# A nanobody against the Gemmata abasic site processing protein

The surface our nanobody covers on the abasic site processing protein from Gemmata combines charged strand residues, a short helical patch and exposed hydrophobic loops. Every structure and binding effect here comes from a model, and none is an experimental observation.

The target: MIPHWNTNPKHTGFVNARAETAPEKPAFRDPFRYRRCLVPATGFFEWRTAGKKKHPYFFRRKGGGGLTYAGIWDRWDGPAGPVETVAVLTVPANQLVKPLHERMAAILPEEHFAAWLDPKETRSANLLPLLAPYPAEQMEVWPVIPTAGTRGLVHDAIVPT

The starting nanobody: QVQLQESGGGLVQAGGSLRLSCAASAALSRFVLYGWYRQAPGKERAAAAAANYNGRTNAADSVKGRFTISRDNAKNTVYLQMNSLKPEDTAVYYCAATDLSNYNLEYWGQGTQVTVSS

Numbering runs sequentially along each chain. Initially, CDR1 and CDR2 cover the target around K62, E140 and W142, while CDR3 lies across its R48, Y57, P99 and L100. Changes are always in the binder, and we compare each mutant with the working design, the best so far.

## 1. N54D and N58V

In CDR2, N54 rests against the target's K62 and hydrogen-bonds to its M139 backbone, while N58 lies on its W142. Together, N54D and N58V are predicted to be strongly deleterious. No reliable pose emerges, and we cannot separate their effects here.

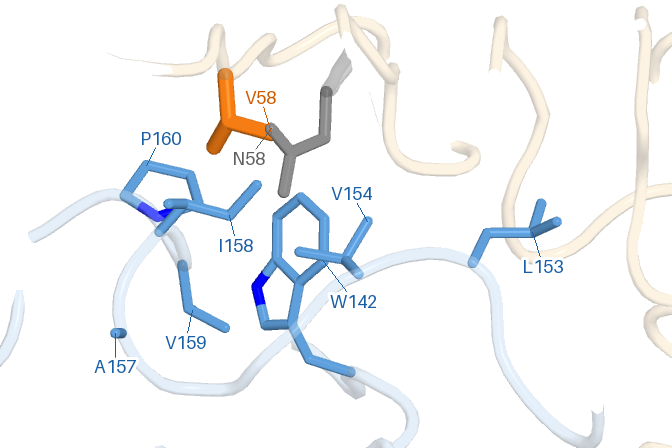
N58V near the target's W142 and I158, with the old side chain gray, the new one orange and target residues blue. Each close-up shows one of several predicted models, with close polar atoms joined by dashes; the text goes by what most predictions agree on, which may be fewer bonds.

## 2. T57G and Y103L

T57G changes a CDR2 residue that grazes the target's W142. Y103L replaces a CDR3 tyrosine that contacts target R48, Y57, P99 and L100 and hydrogen-bonds to the L96 backbone. Computed binding goes down sharply, with no dependable pose. Losing that ring and hydroxyl is a plausible cause, though glycine may also loosen CDR2.

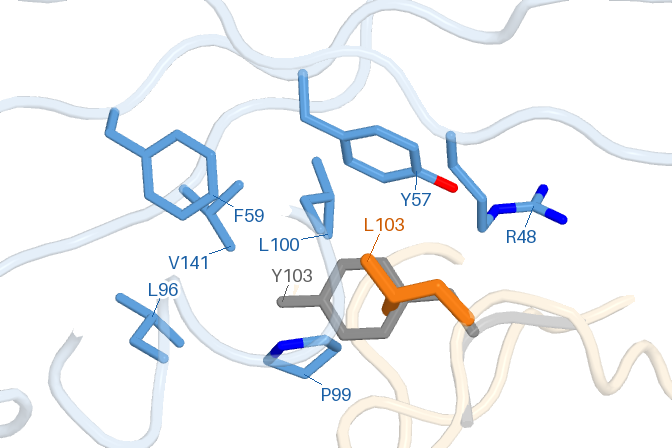
Y103L among the target's R48, Y57, L96, P99 and L100.

## 3. N54D

Now we take N54D alone, at the residue touching target K62 and M139. It is predicted to be highly deleterious, and the complex cannot be placed reliably. Aspartate probably suffers from losing the amide hydrogen-bond donor and bringing negative charge near the target's E137 and E140.

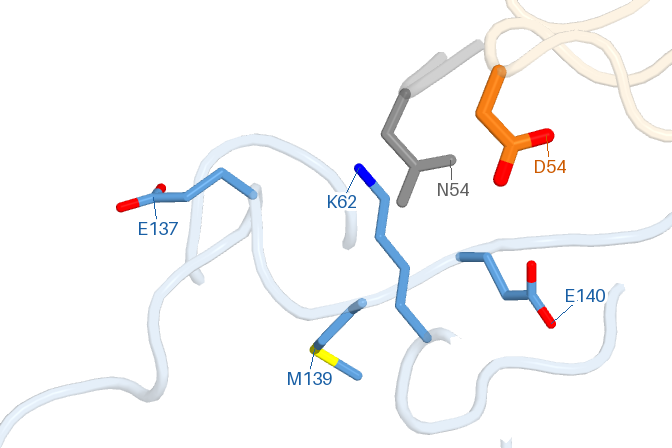
N54D beside the target's K62, E137, M139 and E140.

## 4. L33I

L33, in CDR1, sits against the target's W142 and P143. With isoleucine, computed binding goes up, and L33I enters the working design. The partners are unchanged, so the contacts don't explain the gain; branching nearer the backbone may simply fit better.

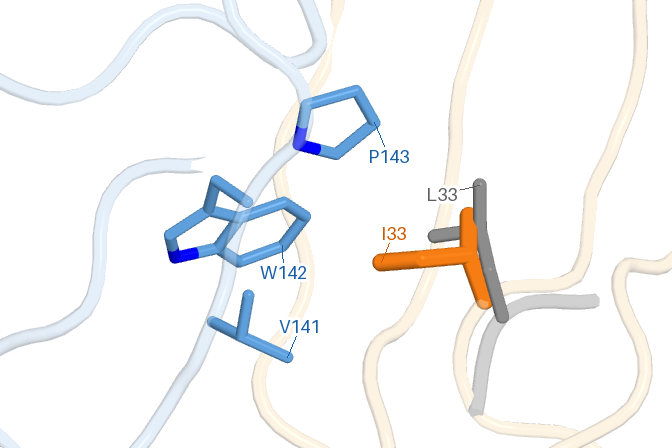
L33I beside the target's V141, W142 and P143.

## 5. Y53H

Y53, in CDR2, hydrogen-bonds to the target's Q95 and leans on its L96. Histidine here is predicted to be deleterious. It keeps the L96 contact but loses the bond to Q95, which may matter in this pose.

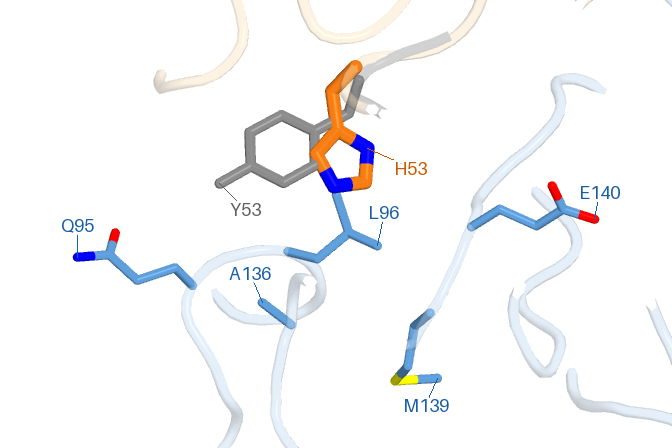
Y53H near the target's Q95 and L96.

## 6. R56E, A59D and N104E

In CDR2, R56 forms a salt bridge with target E140 while close to the like-charged R60, and A59 has no steady partner. In CDR3, N104 touches and hydrogen-bonds to target R48. When all three become acidic, computed binding goes down. The pose moves, E104 touches R48 without that bond, and E56 meets the target's K62. Repulsion between E56 and E140 may contribute.

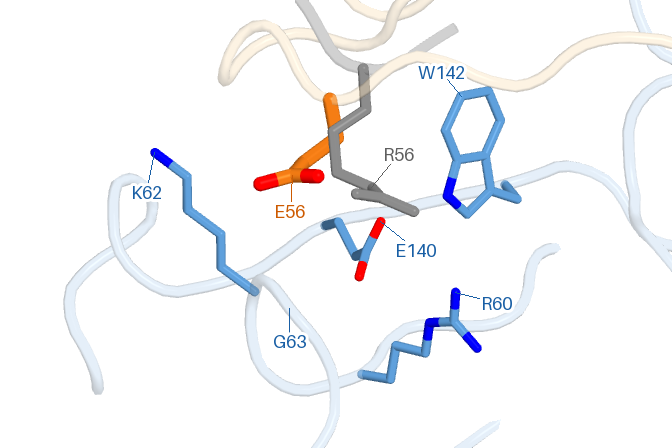
R56E near the target's R60, K62 and E140.

## 7. N54D with I33 in place

We return to N54D on the current working design, where N54 rests against target K62. Computed binding again goes down steeply, leaving no trustworthy pose. The nearby lysine apparently cannot compensate for an acid among the target's glutamates.

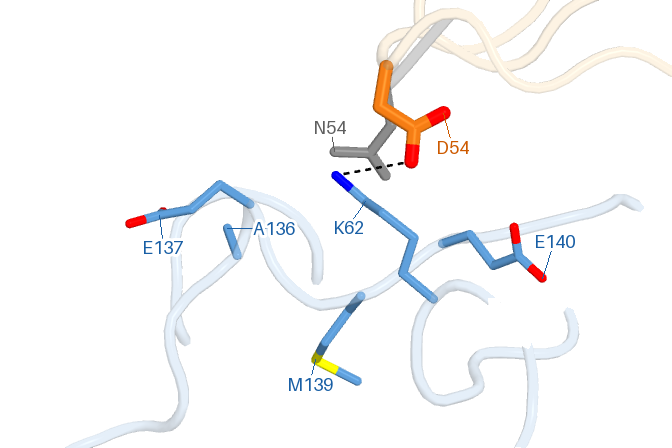
N54D near the target's K62, E137 and E140.

## 8. A51M, N52Y and R56F

In CDR2, A51 brushes target W142, N52 lies on W142 and hydrogen-bonds to E140, and R56 pairs with E140. The combination of A51M, N52Y and R56F is predicted to be severely deleterious. The model finds no convincing placement, perhaps because these bulky residues crowd the surface and give up polar bonds to E140.

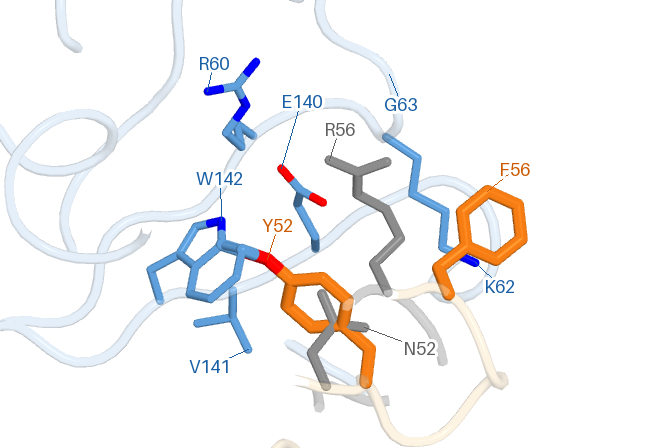
N52Y and R56F near the target's E140, V141 and W142.

## 9. A50L, R56V and L100A

In CDR2, A50 skims target W142 and I158, and R56 sits between E140 and R60. The binder's L100, in CDR3, lightly touches target Q95, L96 and P99. With A50L, R56V and L100A, computed binding goes up, and we keep all three.

The nanobody settles differently. L50 and framework A47 reach the target's I145, V56 meets its W142, and V32 and I33 meet its V141. I33 and N52 leave W142, and Y53 loses its bond to Q95. Broader hydrophobic contact probably helps, but no single change can take the credit.

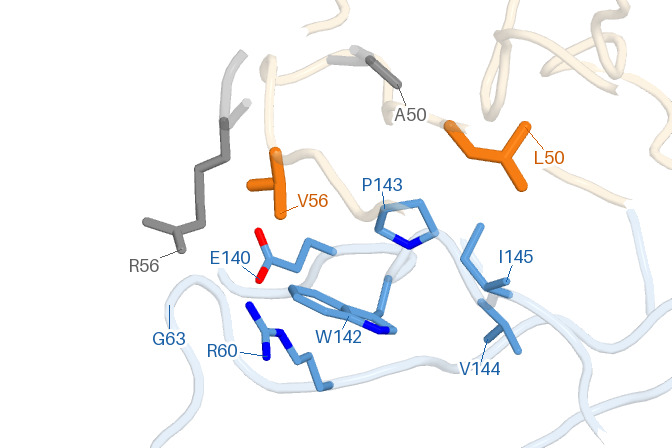
R56V and A50L near the target's E140, W142 and I145.

## 10. T98E and N104S

In CDR3, T98 touches and hydrogen-bonds to target Y57, and N104 lies against target R48. T98E with N104S is predicted to be beneficial, and both carry forward. E98 preserves the Y57 interactions and adds a salt bridge to R48, which S104 only grazes. That charge pairing may outweigh the lost contacts of binder Y103 with F59 and binder E106 with H55.

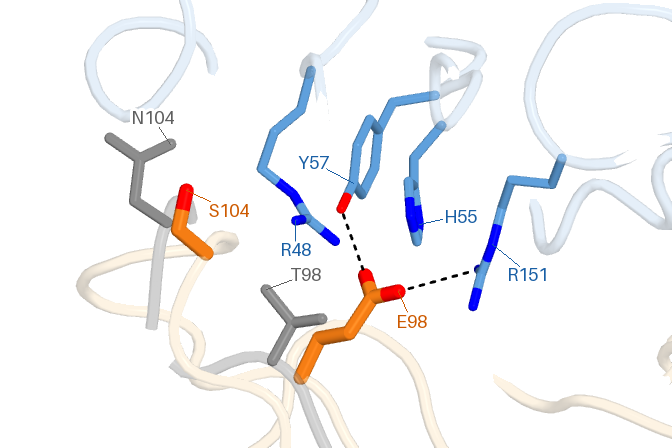
T98E and N104S near the target's R48, H55 and Y57.

## 11. Y53V

By now, Y53 rests only on target L96. With valine, computed binding goes up, so Y53V joins the working design. V53 has no steady partner, but the binder's N52 regains its hydrogen bond to E140. With the Q95 bond already gone, removing the ring may let CDR2 settle better.

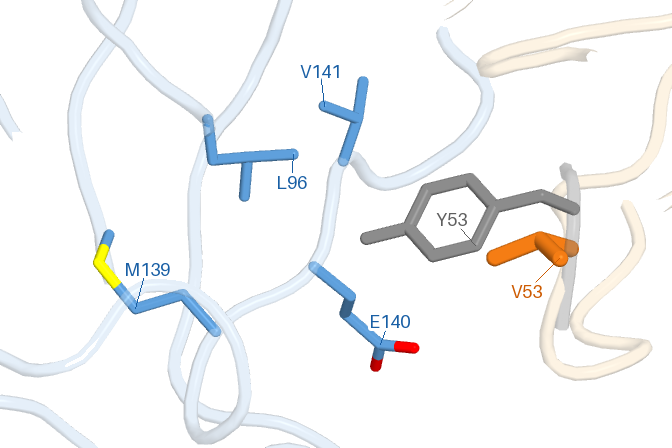
Y53V near the target's L96 and E140.

## 12. A51V and N58M

In CDR2, A51 grazes target P143. N58 lies across W142, P143 and I145 and hydrogen-bonds to the P143 backbone. For A51V with N58M, computed binding goes down heavily and the pose becomes uncertain. Methionine lacks the amide for that bond, a possible cause, though valine could also crowd the loop.

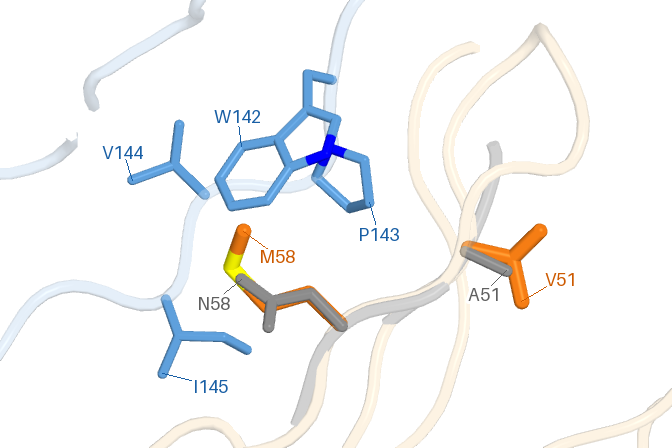
N58M and A51V, laid onto the earlier design's pose, beside the target's W142, P143 and I145.

## 13. V56T

V56 now rests on target P143. Threonine, similar in shape but polar, is predicted to be strongly deleterious. T56 hydrogen-bonds to E140 and touches K62, and the pose shifts. Binder I33 gains target Y57 and W142, but V32 leaves V141, while A47 and L50 leave I145. The hydroxyl seems to favor a placement that sacrifices hydrophobic packing.

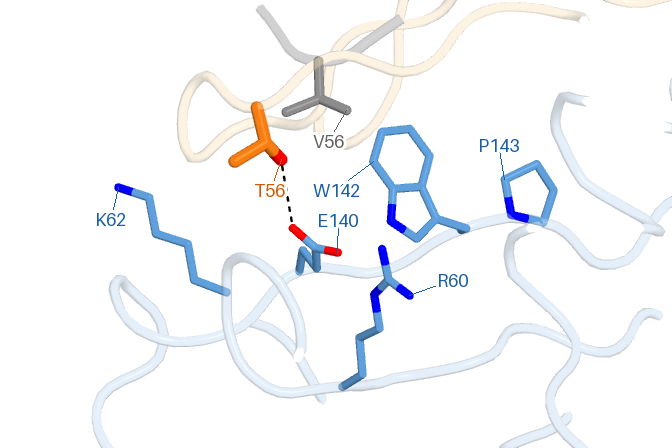
V56T near the target's K62, E140 and P143.

## 14. S104D

S104 makes only glancing contact with target R48. S104D is predicted to be neutral, so serine stays. Aspartate does form a salt bridge with R48, but that arginine already pairs with binder E98, so another acid may add little.

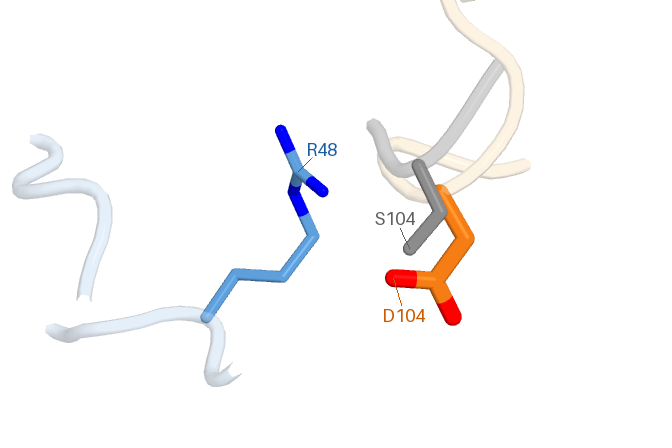
S104D beside the target's R48.

## 15. T57Y, A59Y and E98W

Binder T57 and A59 brush target P143 and I145, respectively, while E98 binds target R48 and Y57. With T57Y, A59Y and E98W, computed binding goes down substantially. The new tyrosines make only slight contact, W98 merely grazes target Y57, and N52 loses its bond to E140. The lost polar interactions are the likeliest explanation.

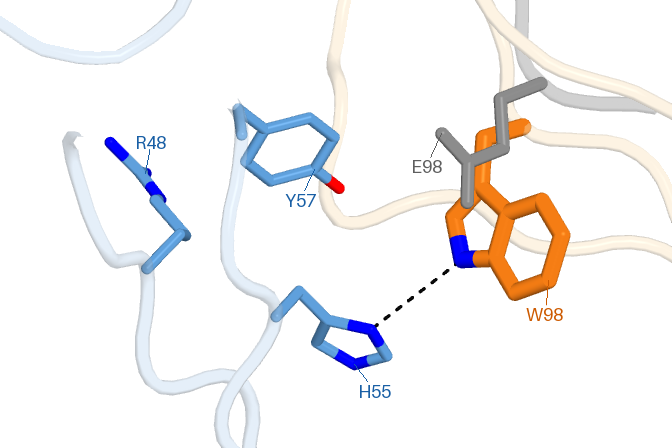
E98W near the target's R48, H55 and Y57.

## 16. L50Y

L50 nestles against target I145. Tyrosine here is predicted to be highly deleterious, and no credible pose results. Its long, rigid ring probably needs more room than alanine or leucine does.

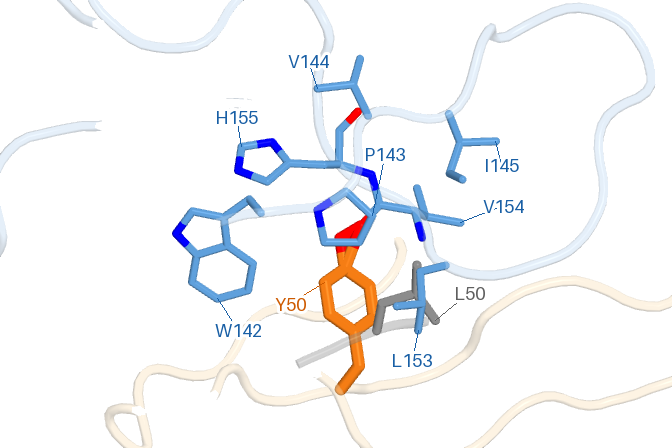
L50Y near the target's W142, I145 and L153.

## What this target wants

The best design carries L33I, A50L, Y53V, R56V, T98E, L100A and N104S. It is predicted to bind far better than the start, with a confidently modelled interface.

Its sequence: QVQLQESGGGLVQAGGSLRLSCAASAALSRFVIYGWYRQAPGKERAAAALANVNGVTNAADSVKGRFTISRDNAKNTVYLQMNSLKPEDTAVYYCAAEDASNYSLEYWGQGTQVTVSS

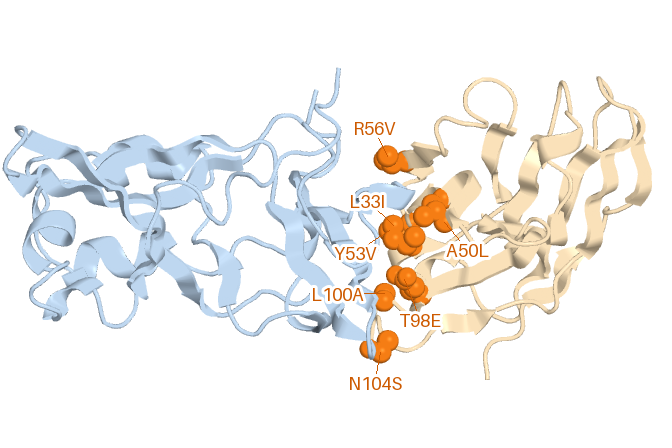
The final complex, with the target pale blue, the binder pale orange and side chains differing from the start as orange spheres.

The predictions favor small to medium aliphatic side chains along the target's V141 to I145, supplied by binder V32, I33, A47, L50 and V56. Among these sit asparagines: N52 and N54 bond to target E140, and N52 and N58 to the V141 and P143 backbones, respectively. In CDR3, they favor acidic E98 and E106 facing target R48, and aromatic Y103 against target Y57, P99 and L100. Binder positions 53 and 104 can stay small. Support for N52, L50, N58, E98 and Y103 rests largely on contacts and combined changes.

The predictions argue most directly against aspartate at binder position 54, threonine at 56 and tyrosine at 50, and they discourage adding bulk across CDR2. A new hydrogen bond or salt bridge is no guarantee of better computed binding, especially if it displaces hydrophobic packing.